Q: What is the starting design, and how does it sit on its target?

A: The target is a DUF3515 family protein from a Frankiales bacterium: MPRRPPLTRLLAVLLLGVTGCTSSSPAPAPRATGPVSAPTPSATVTPAELATCRTLLVALPDEIDPGVKRRTVDGDTGRFAAWGDPAVTLECGSLPGDPGEPPAIVNGVSWTVRDIGAGFRWTTVGLLLTIAVDIPDSYNNGAELVNPLAAPILATVRPGPSPAPSF

The starting minibinder is: MRRNKNQRLIIEIADSEEEFRRMLERLSARARRRGLEPRPLSEEAVNELIERGIPFFATYRKRGKYFIVLVEPLD

Predicted complex (target, then binder):
């Protein structure tokens, strides 16, 4: 009997499956939602790209899902945003995603989704500047979390030379 | 060339009925070219269809939002 991992890419795109949401336990004490330390950027950006990133960060929403509120990112120079606890983190100007992953289009933004062990990385496809969003395993609604990012991304980041299919 | 059976997953999430109708109209025009009509399905049924790789066109509601999901073959 082959044993397959319970985690599939399709479940990761729409829903992290049912495994992360079985929380019938008493709620833990509220945790402080202090700053997030800026991660190491995955790629270098030009000064023009950094200016685009700073414009994007200003346009990003204060909340991406009820109770998943924006946090300060310590040490950031205009490359990162974060929401919630555990943190959903956005990198502006990341390396491109895995070309072998099937794309998902959420409100006009095309993403690839990769299992990174502690969660899933949603990476834009077909934009001049790549946006990567890391969503921890405890969230089971990745499409819902990236949905409110679609408008600011489309308003700020131009299509690349091989743009994602339009509707 | 019949070897490429890649599928495109399209999700539209609307916060209002007005927005939902516009999104649904746009996606319906696209889906009709592939012979798919919108069906109200549960979220669980939608996730099952996605997991099985079956093309479909569906709508559902969740937490006051409207979801439109289209899985279509790539051209």
């Amino acid at each position: 009997m082959p044993r397959r991992p319970p985690l599939t890419r399709l479940l990761a795109v729409l829903l992290l499956g049912v495994t992360g949401c079985t929380s019938s336990s008493p709620a833990p004490a509220p945790r402080a939602t202090g700053p997030v330390s800026a991660p190491t950027p995955s790629a270098t950006v030009t000064p023009a790209e950094l200016a685009t990133c700073r414009t994007l960060l200003v346009a990003l929403p204060d909340e991406i899902d009820p109770g998943v509120k924006r946090r300060t990112v310590d040490g950031d120079t205009g490359r990162f945003a974060a929401w919630g606890d555990p943190a959903v983190t956005l990198e502006c100007g990341s390396l491109p995603g895995d070309p072998g992953e099937p794309p998902a289009i959420v409100n006009g933004v095309s993403w690839t989704v990769r299992d990174i062990g502690a969660g899933f990385r949603w990476t834009t496809v077909g934009l001049l500047l790549t946006i990567a969003v890391d969503i921890p395993d405890s969230y089971n609604n990745g499409a819902e979390l990236v949905n409110p990012l679609a408008a600011p991304i489309l308003a700020t980041v131009r299509p690349g030379p091989s743009p994602a299919p339009s509707f | 060339m019949r070897r490429n059976k890649n599928q495109r997953l399209i999700i539209e999430i609307a916060d209002s009925e007005e927005e939902f109708r516009r999104m649904l109209e746009r996606l319906s025009a696209r889906a009709r070219r592939r012979g798919l009509e919108p069906r109200p399905l549960s979220e669980e049924a939608v996730n099952e269809l996605i997991e099985r790789g079956i093309p479909f066109f569906a709508t559902y509601r969740k937490r006051g939002k409207y979801f439109i999901v289209l899985v279509e073959p790539l051209d």

All structures and binding effects here are computed, not measured. The binder's first strand pairs with the target's backbone at I105 and N107. Binder I10 and R30 lie against target F167, while binder K62 and R63 form salt bridges with target E144, and R63 also with D65.

Q: Is Q7R+E43H+E51Q an upgrade on that template?

A: No, a predicted downgrade. Binder H43 removes a like charge beside target E144, R7 grazes target P102, and Q51 loses a faint contact. The pose shifts, bringing binder R26 onto target F167. These contacts don't explain the decline.

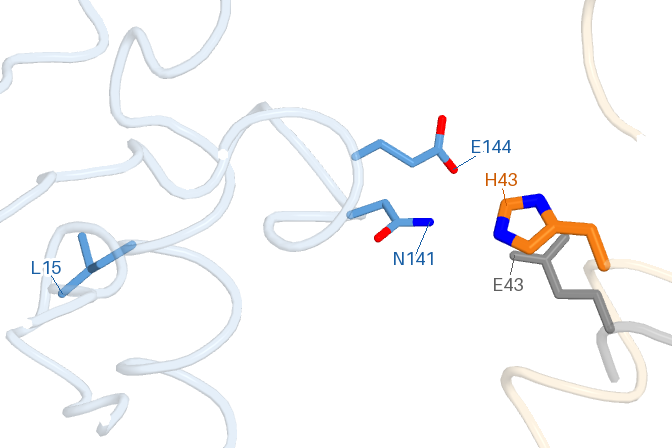
E43H near target N141 and E144, with the old side chain gray, the new one orange and target residues blue. Each close-up shows one of several predicted models, with close polar atoms joined by dashes; the text follows the consensus of the predictions, so the two can differ.

Q: Would I11R+E12R+R63K hurt how this binder sticks?

A: Yes, it's predicted to hurt badly, leaving no reliable pose. In the template, binder I11 pairs with the target strand and rests against V106, a nonpolar spot that probably suits arginine poorly. The R63 salt bridges are also at stake, so blame can't be assigned.

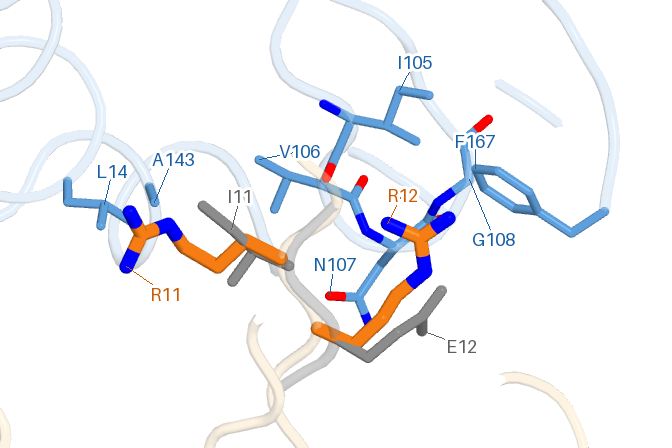
I11R and E12R laid onto the earlier pose, near target V106, N107 and F167.

Q: After I11N+E43Y+N47F, is it predicted to bind more or less avidly?

A: Far less avidly, the predictions suggest, with no dependable placement. Binder E43 and N47 have little favorable contact to lose, so polar asparagine at 11 is a suspect, though the new aromatics could also interfere.

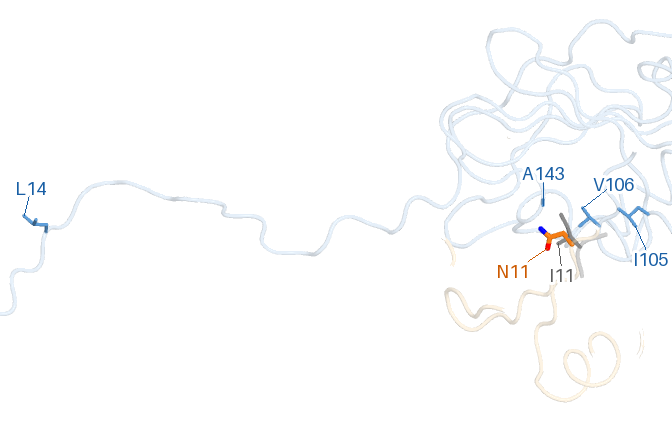
I11N near target I105, V106 and A143.

Q: Is I10L+I11T+R63Y an upgrade?

A: No, a steep predicted downgrade, again without a trustworthy pose. The mutations reshape the side chain touching target I105 and F167, put a smaller, polar one beside V106, and remove the charge facing D65 and E144. Any could contribute.

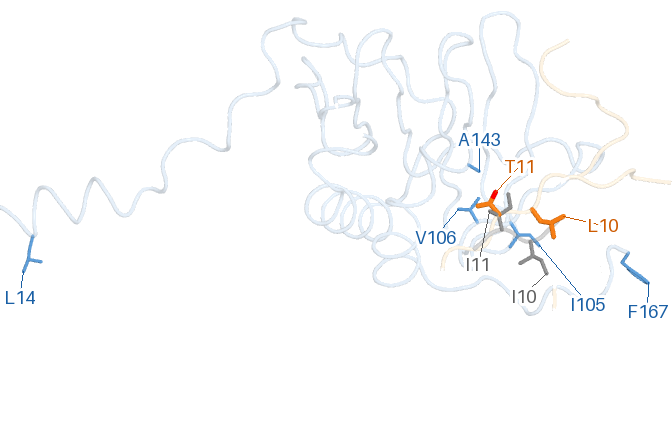
I11T and I10L near target I105, V106 and F167.

Q: Would R3L hurt predicted binding?

A: No, it's expected to help greatly, and this becomes the template. Binder R3, in the N-terminal loop, has no stable contact, whereas leucine settles against target P102 and V113. The pose shifts: binder R2 reaches target D115 and F120, K5 meets P102, and I11 leaves V106. Covering a nonpolar patch probably anchors the loop.

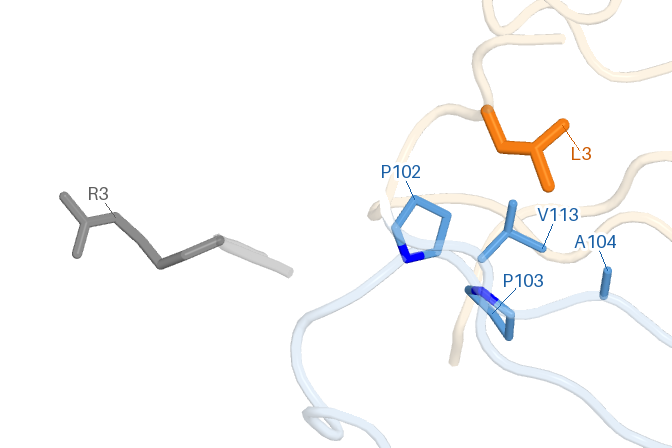
R3L near target P102 and V113, with the old binder laid onto the new pose.

Q: After I11L, is predicted binding more or less avid?

A: Apparently neither, so the template stays. Leucine keeps the backbone hydrogen bonds to target I105 and N107 and adds contact with V106 and A143. Either branched hydrocarbon seems to fit here.

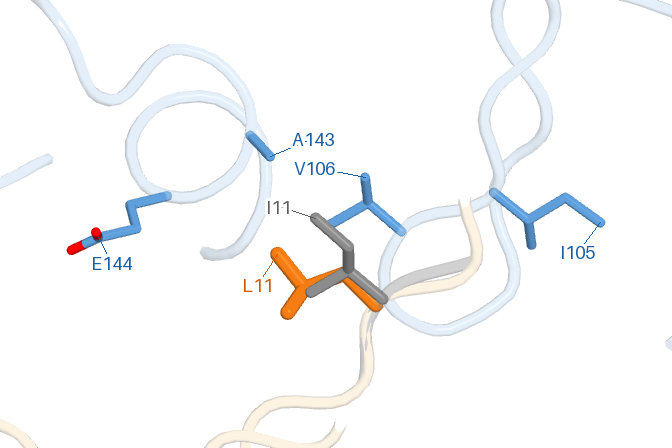
I11L near target I105, V106 and A143.

Q: Is N4E+K62R+R63K an upgrade?

A: No, a large predicted downgrade. Binder position 4 still only brushes the target, and R62 keeps the bridge to target E144, but K63 loses the bridges to D65 and E144. The pose shifts, loosening binder R2 and L3. Arginine's longer, broader charged group may matter at 63.

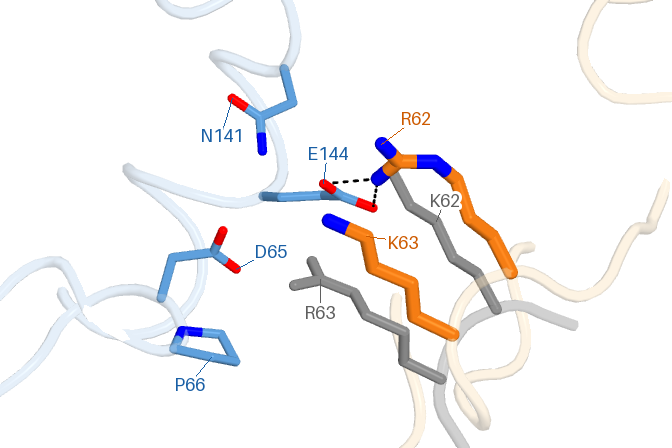
R63K and K62R near target D65, P66 and E144.

Q: Would R32A hurt?

A: No real effect is expected, and it isn't kept. This position in the binder's first helix makes no lasting target contact with either residue. Binder R2 slips off target F120 without evident cost.

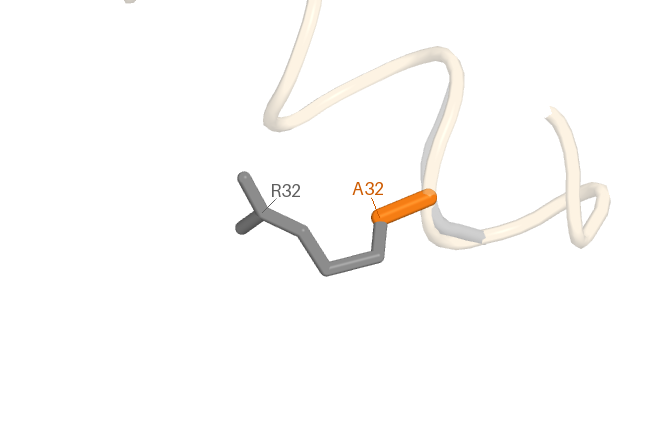
R32A, with no target residue close enough to draw.

Q: After K5Q+Q7M+R30N, is modelled binding more or less avid?

A: Much less avid, it seems. Binder Q5 still lies against target P102 and M7 only skims it, while N30 hardly reaches target F167 and R2 leaves F120. Losing arginine's long stem against the F167 ring is a plausible cause, but isn't isolated.

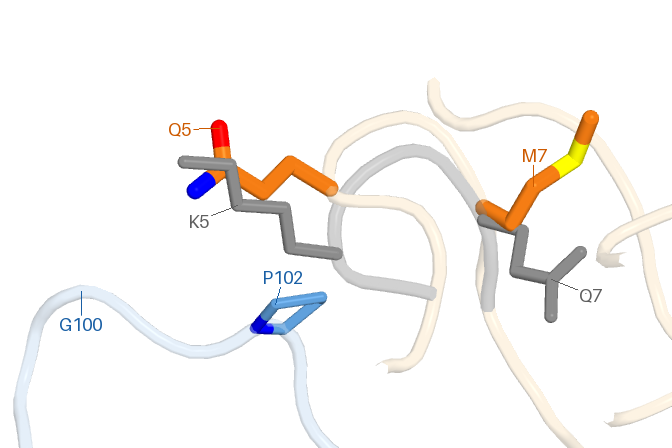
K5Q and Q7M near target G100 and P102, with the old binder laid onto the new pose.

Q: Is R26M an upgrade?

A: No, more of a sidegrade in the predictions. Methionine gives up a hydrogen bond to the backbone of target F167 but still leans on that residue, suggesting the bond is dispensable.

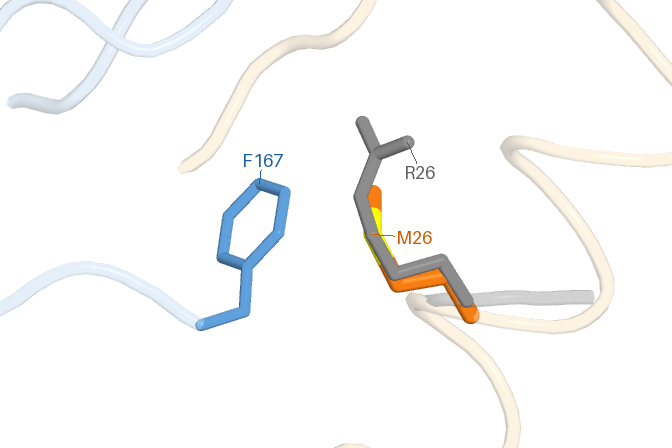
R26M beside target F167.

Q: Would E12D hurt?

A: No, it's predicted to have no real effect. Both acids only graze target N107, G108 and F167. Binder R26 loses its hydrogen bond, again without apparent penalty.

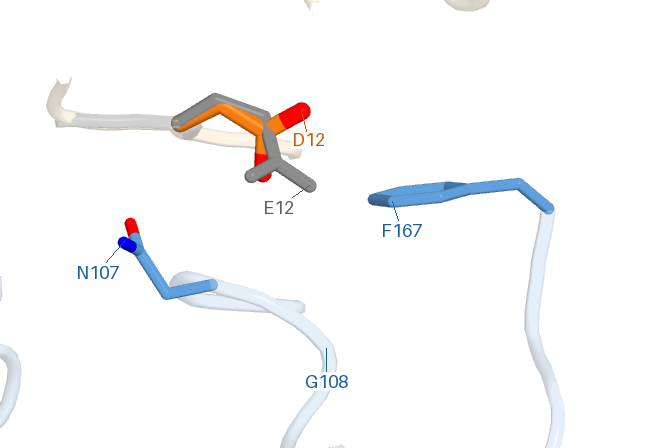
E12D near target N107, G108 and F167.

Q: After L3Q, is binding expected to be more or less avid?

A: Far less avid, by prediction. Glutamine abandons target P102 and V113, and binder L9 loses its backbone bond to target P103, among other losses. Glutamine is near leucine's size but polar. Like the original arginine it finds no steady contact, which points to a need for hydrophobicity.

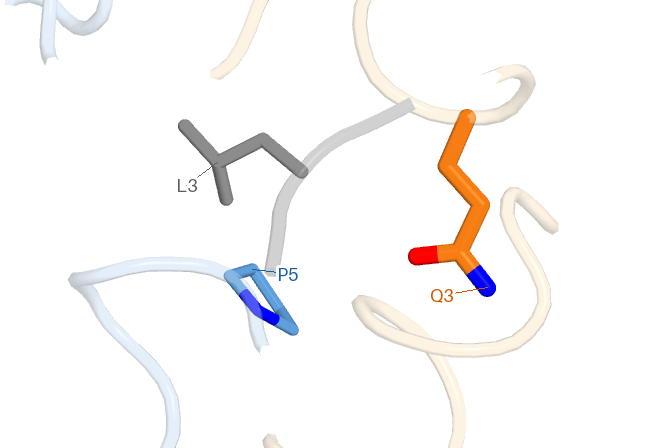
L3Q with target P5, the old binder laid onto the new pose.

Q: Is K5Y+I13L+M23D an upgrade?

A: No, a predicted downgrade. Binder Y5 spreads across target G100, E101 and P102, but L13 loses touch with target E144, and D23 no longer brushes N107. Aspartate may be unwelcome at a formerly nonpolar helix position, though the contacts don't settle the cause.

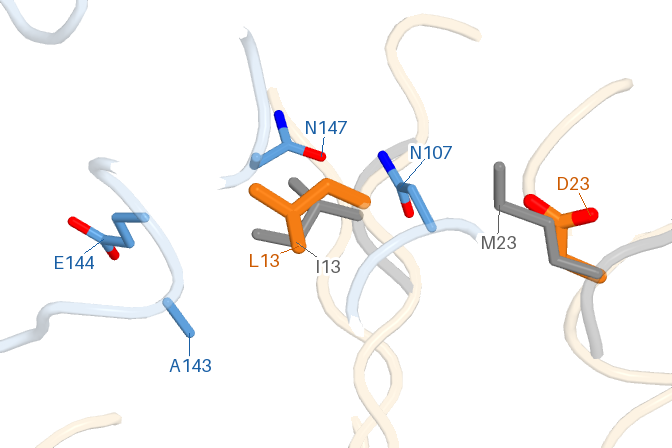
I13L and M23D near target N107, E144 and N147.

Q: Would N4Y+I10F+R30I hurt?

A: No, the predictions show no real effect, so the template holds. Binder F10 keeps contact with target I105 and F167, I30 still meets F167, and Y4 stays peripheral. Nearby contacts come and go. This surface seems to accept different nonpolar shapes.

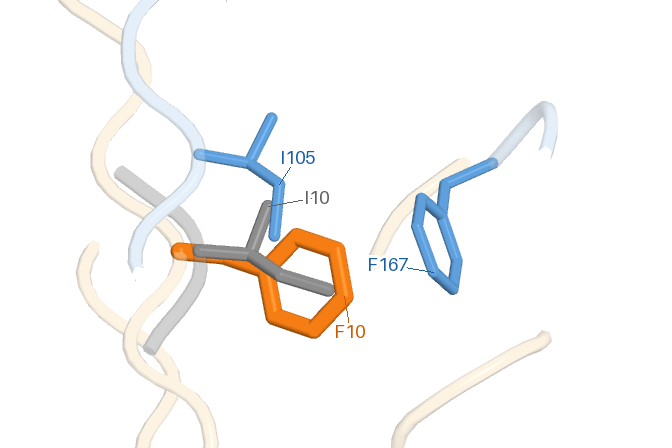
I10F near target I105 and F167.

Q: After Q7V+L9F+E12V, is computed binding more or less avid?

A: Much less avid, it appears. Binder F9 keeps its backbone bonds and its contact with target A104, while V7 and V12 make only glancing contact. Yet the pose shifts, and binder R2 loses target D115 and F120. The bulky ring may displace the binder, but no trial tests it alone.

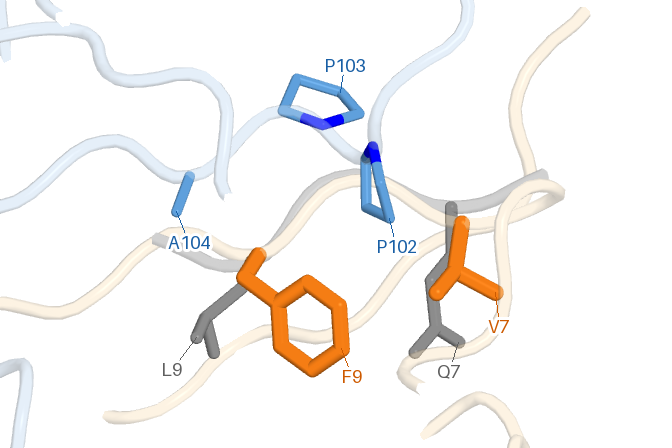
L9F and Q7V near target P102, P103 and A104.

Q: Is Q7T+L9A+M23F an upgrade?

A: Yes, a predicted upgrade, and the new template. Binder A9 gives up contact with target A104 but keeps the backbone bonds to P103 and I105. Binder T7 and F23 remain marginal contacts, while I11 gains target A143, E43 hydrogen-bonds to N141, and I13 leaves E144. A small residue at 9 may let the strands sit better, though the mutations share the credit.

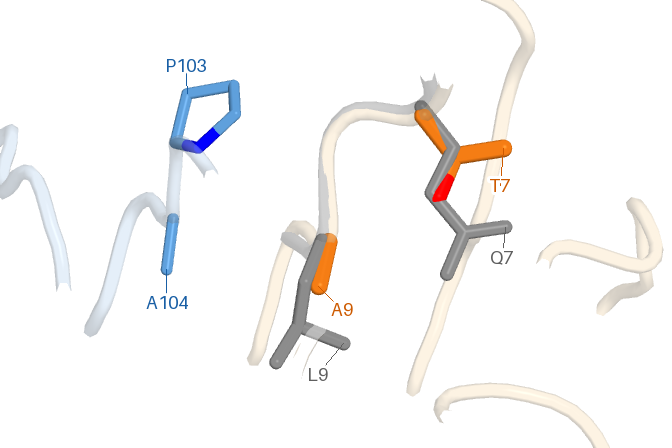
L9A and Q7T near target P103 and A104.

Q: Would I10M+I13K+R63T hurt?

A: Yes, it's predicted to hurt severely. Binder M10 and K13 keep their predecessors' main contacts, but T63 forfeits the salt bridges to target D65 and E144, and binder E12 and L27 come off target F167. The lost bridges are the likeliest explanation, although lysine at 13 could contribute.

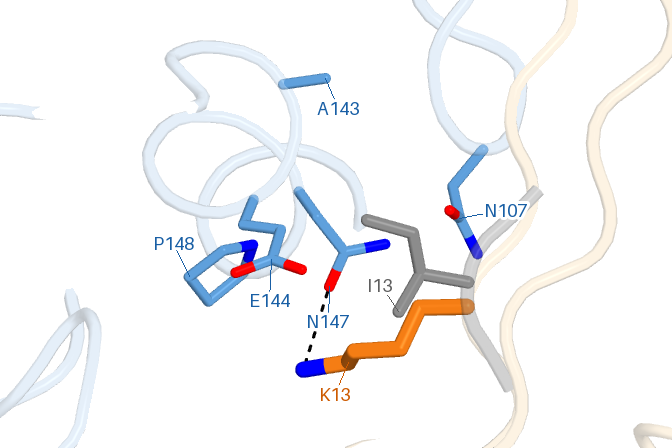
I13K near target N107, E144 and N147.

Q: Which design comes out best overall?

A: The one carrying R3L and Q7T+L9A+M23F, predicted to bind far better than the start, with a confidently modelled interface: MRLNKNTRAIIEIADSEEEFRRFLERLSARARRRGLEPRPLSEEAVNELIERGIPFFATYRKRGKYFIVLVEPLD

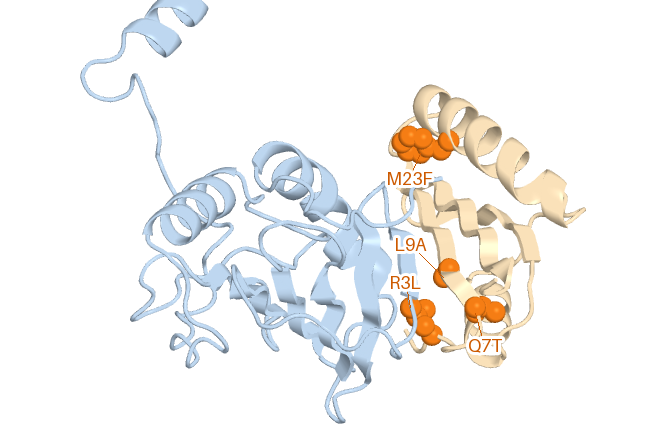
The final complex, with the target pale blue, the binder pale orange and side chains that differ from the start as orange spheres.

Q: What does this target want from a binder?

A: The predictions favor a strand whose positions 9, 11 and 13 hydrogen-bond to the target at P103, I105 and N107, with an anchor on either side. One is leucine at binder position 3, covering target P102 and V113, the best-isolated gain. The other is positive charge from binder K62 and R63, facing target E144 and D65.

Along the strand, they favor isoleucine or leucine at 11, a hydrophobic residue at 10, and perhaps a small one at 9. Target F167 seems to want nonpolar surface from binder positions 10, 26 and 30, whether from a hydrophobic side chain or an arginine's stem.

They argue against polar residues at 3. More tentatively, since these mutations come only in combination, they disfavor polar or charged residues at 11, phenylalanine at 9, asparagine at 30, and replacing R63, even with lysine.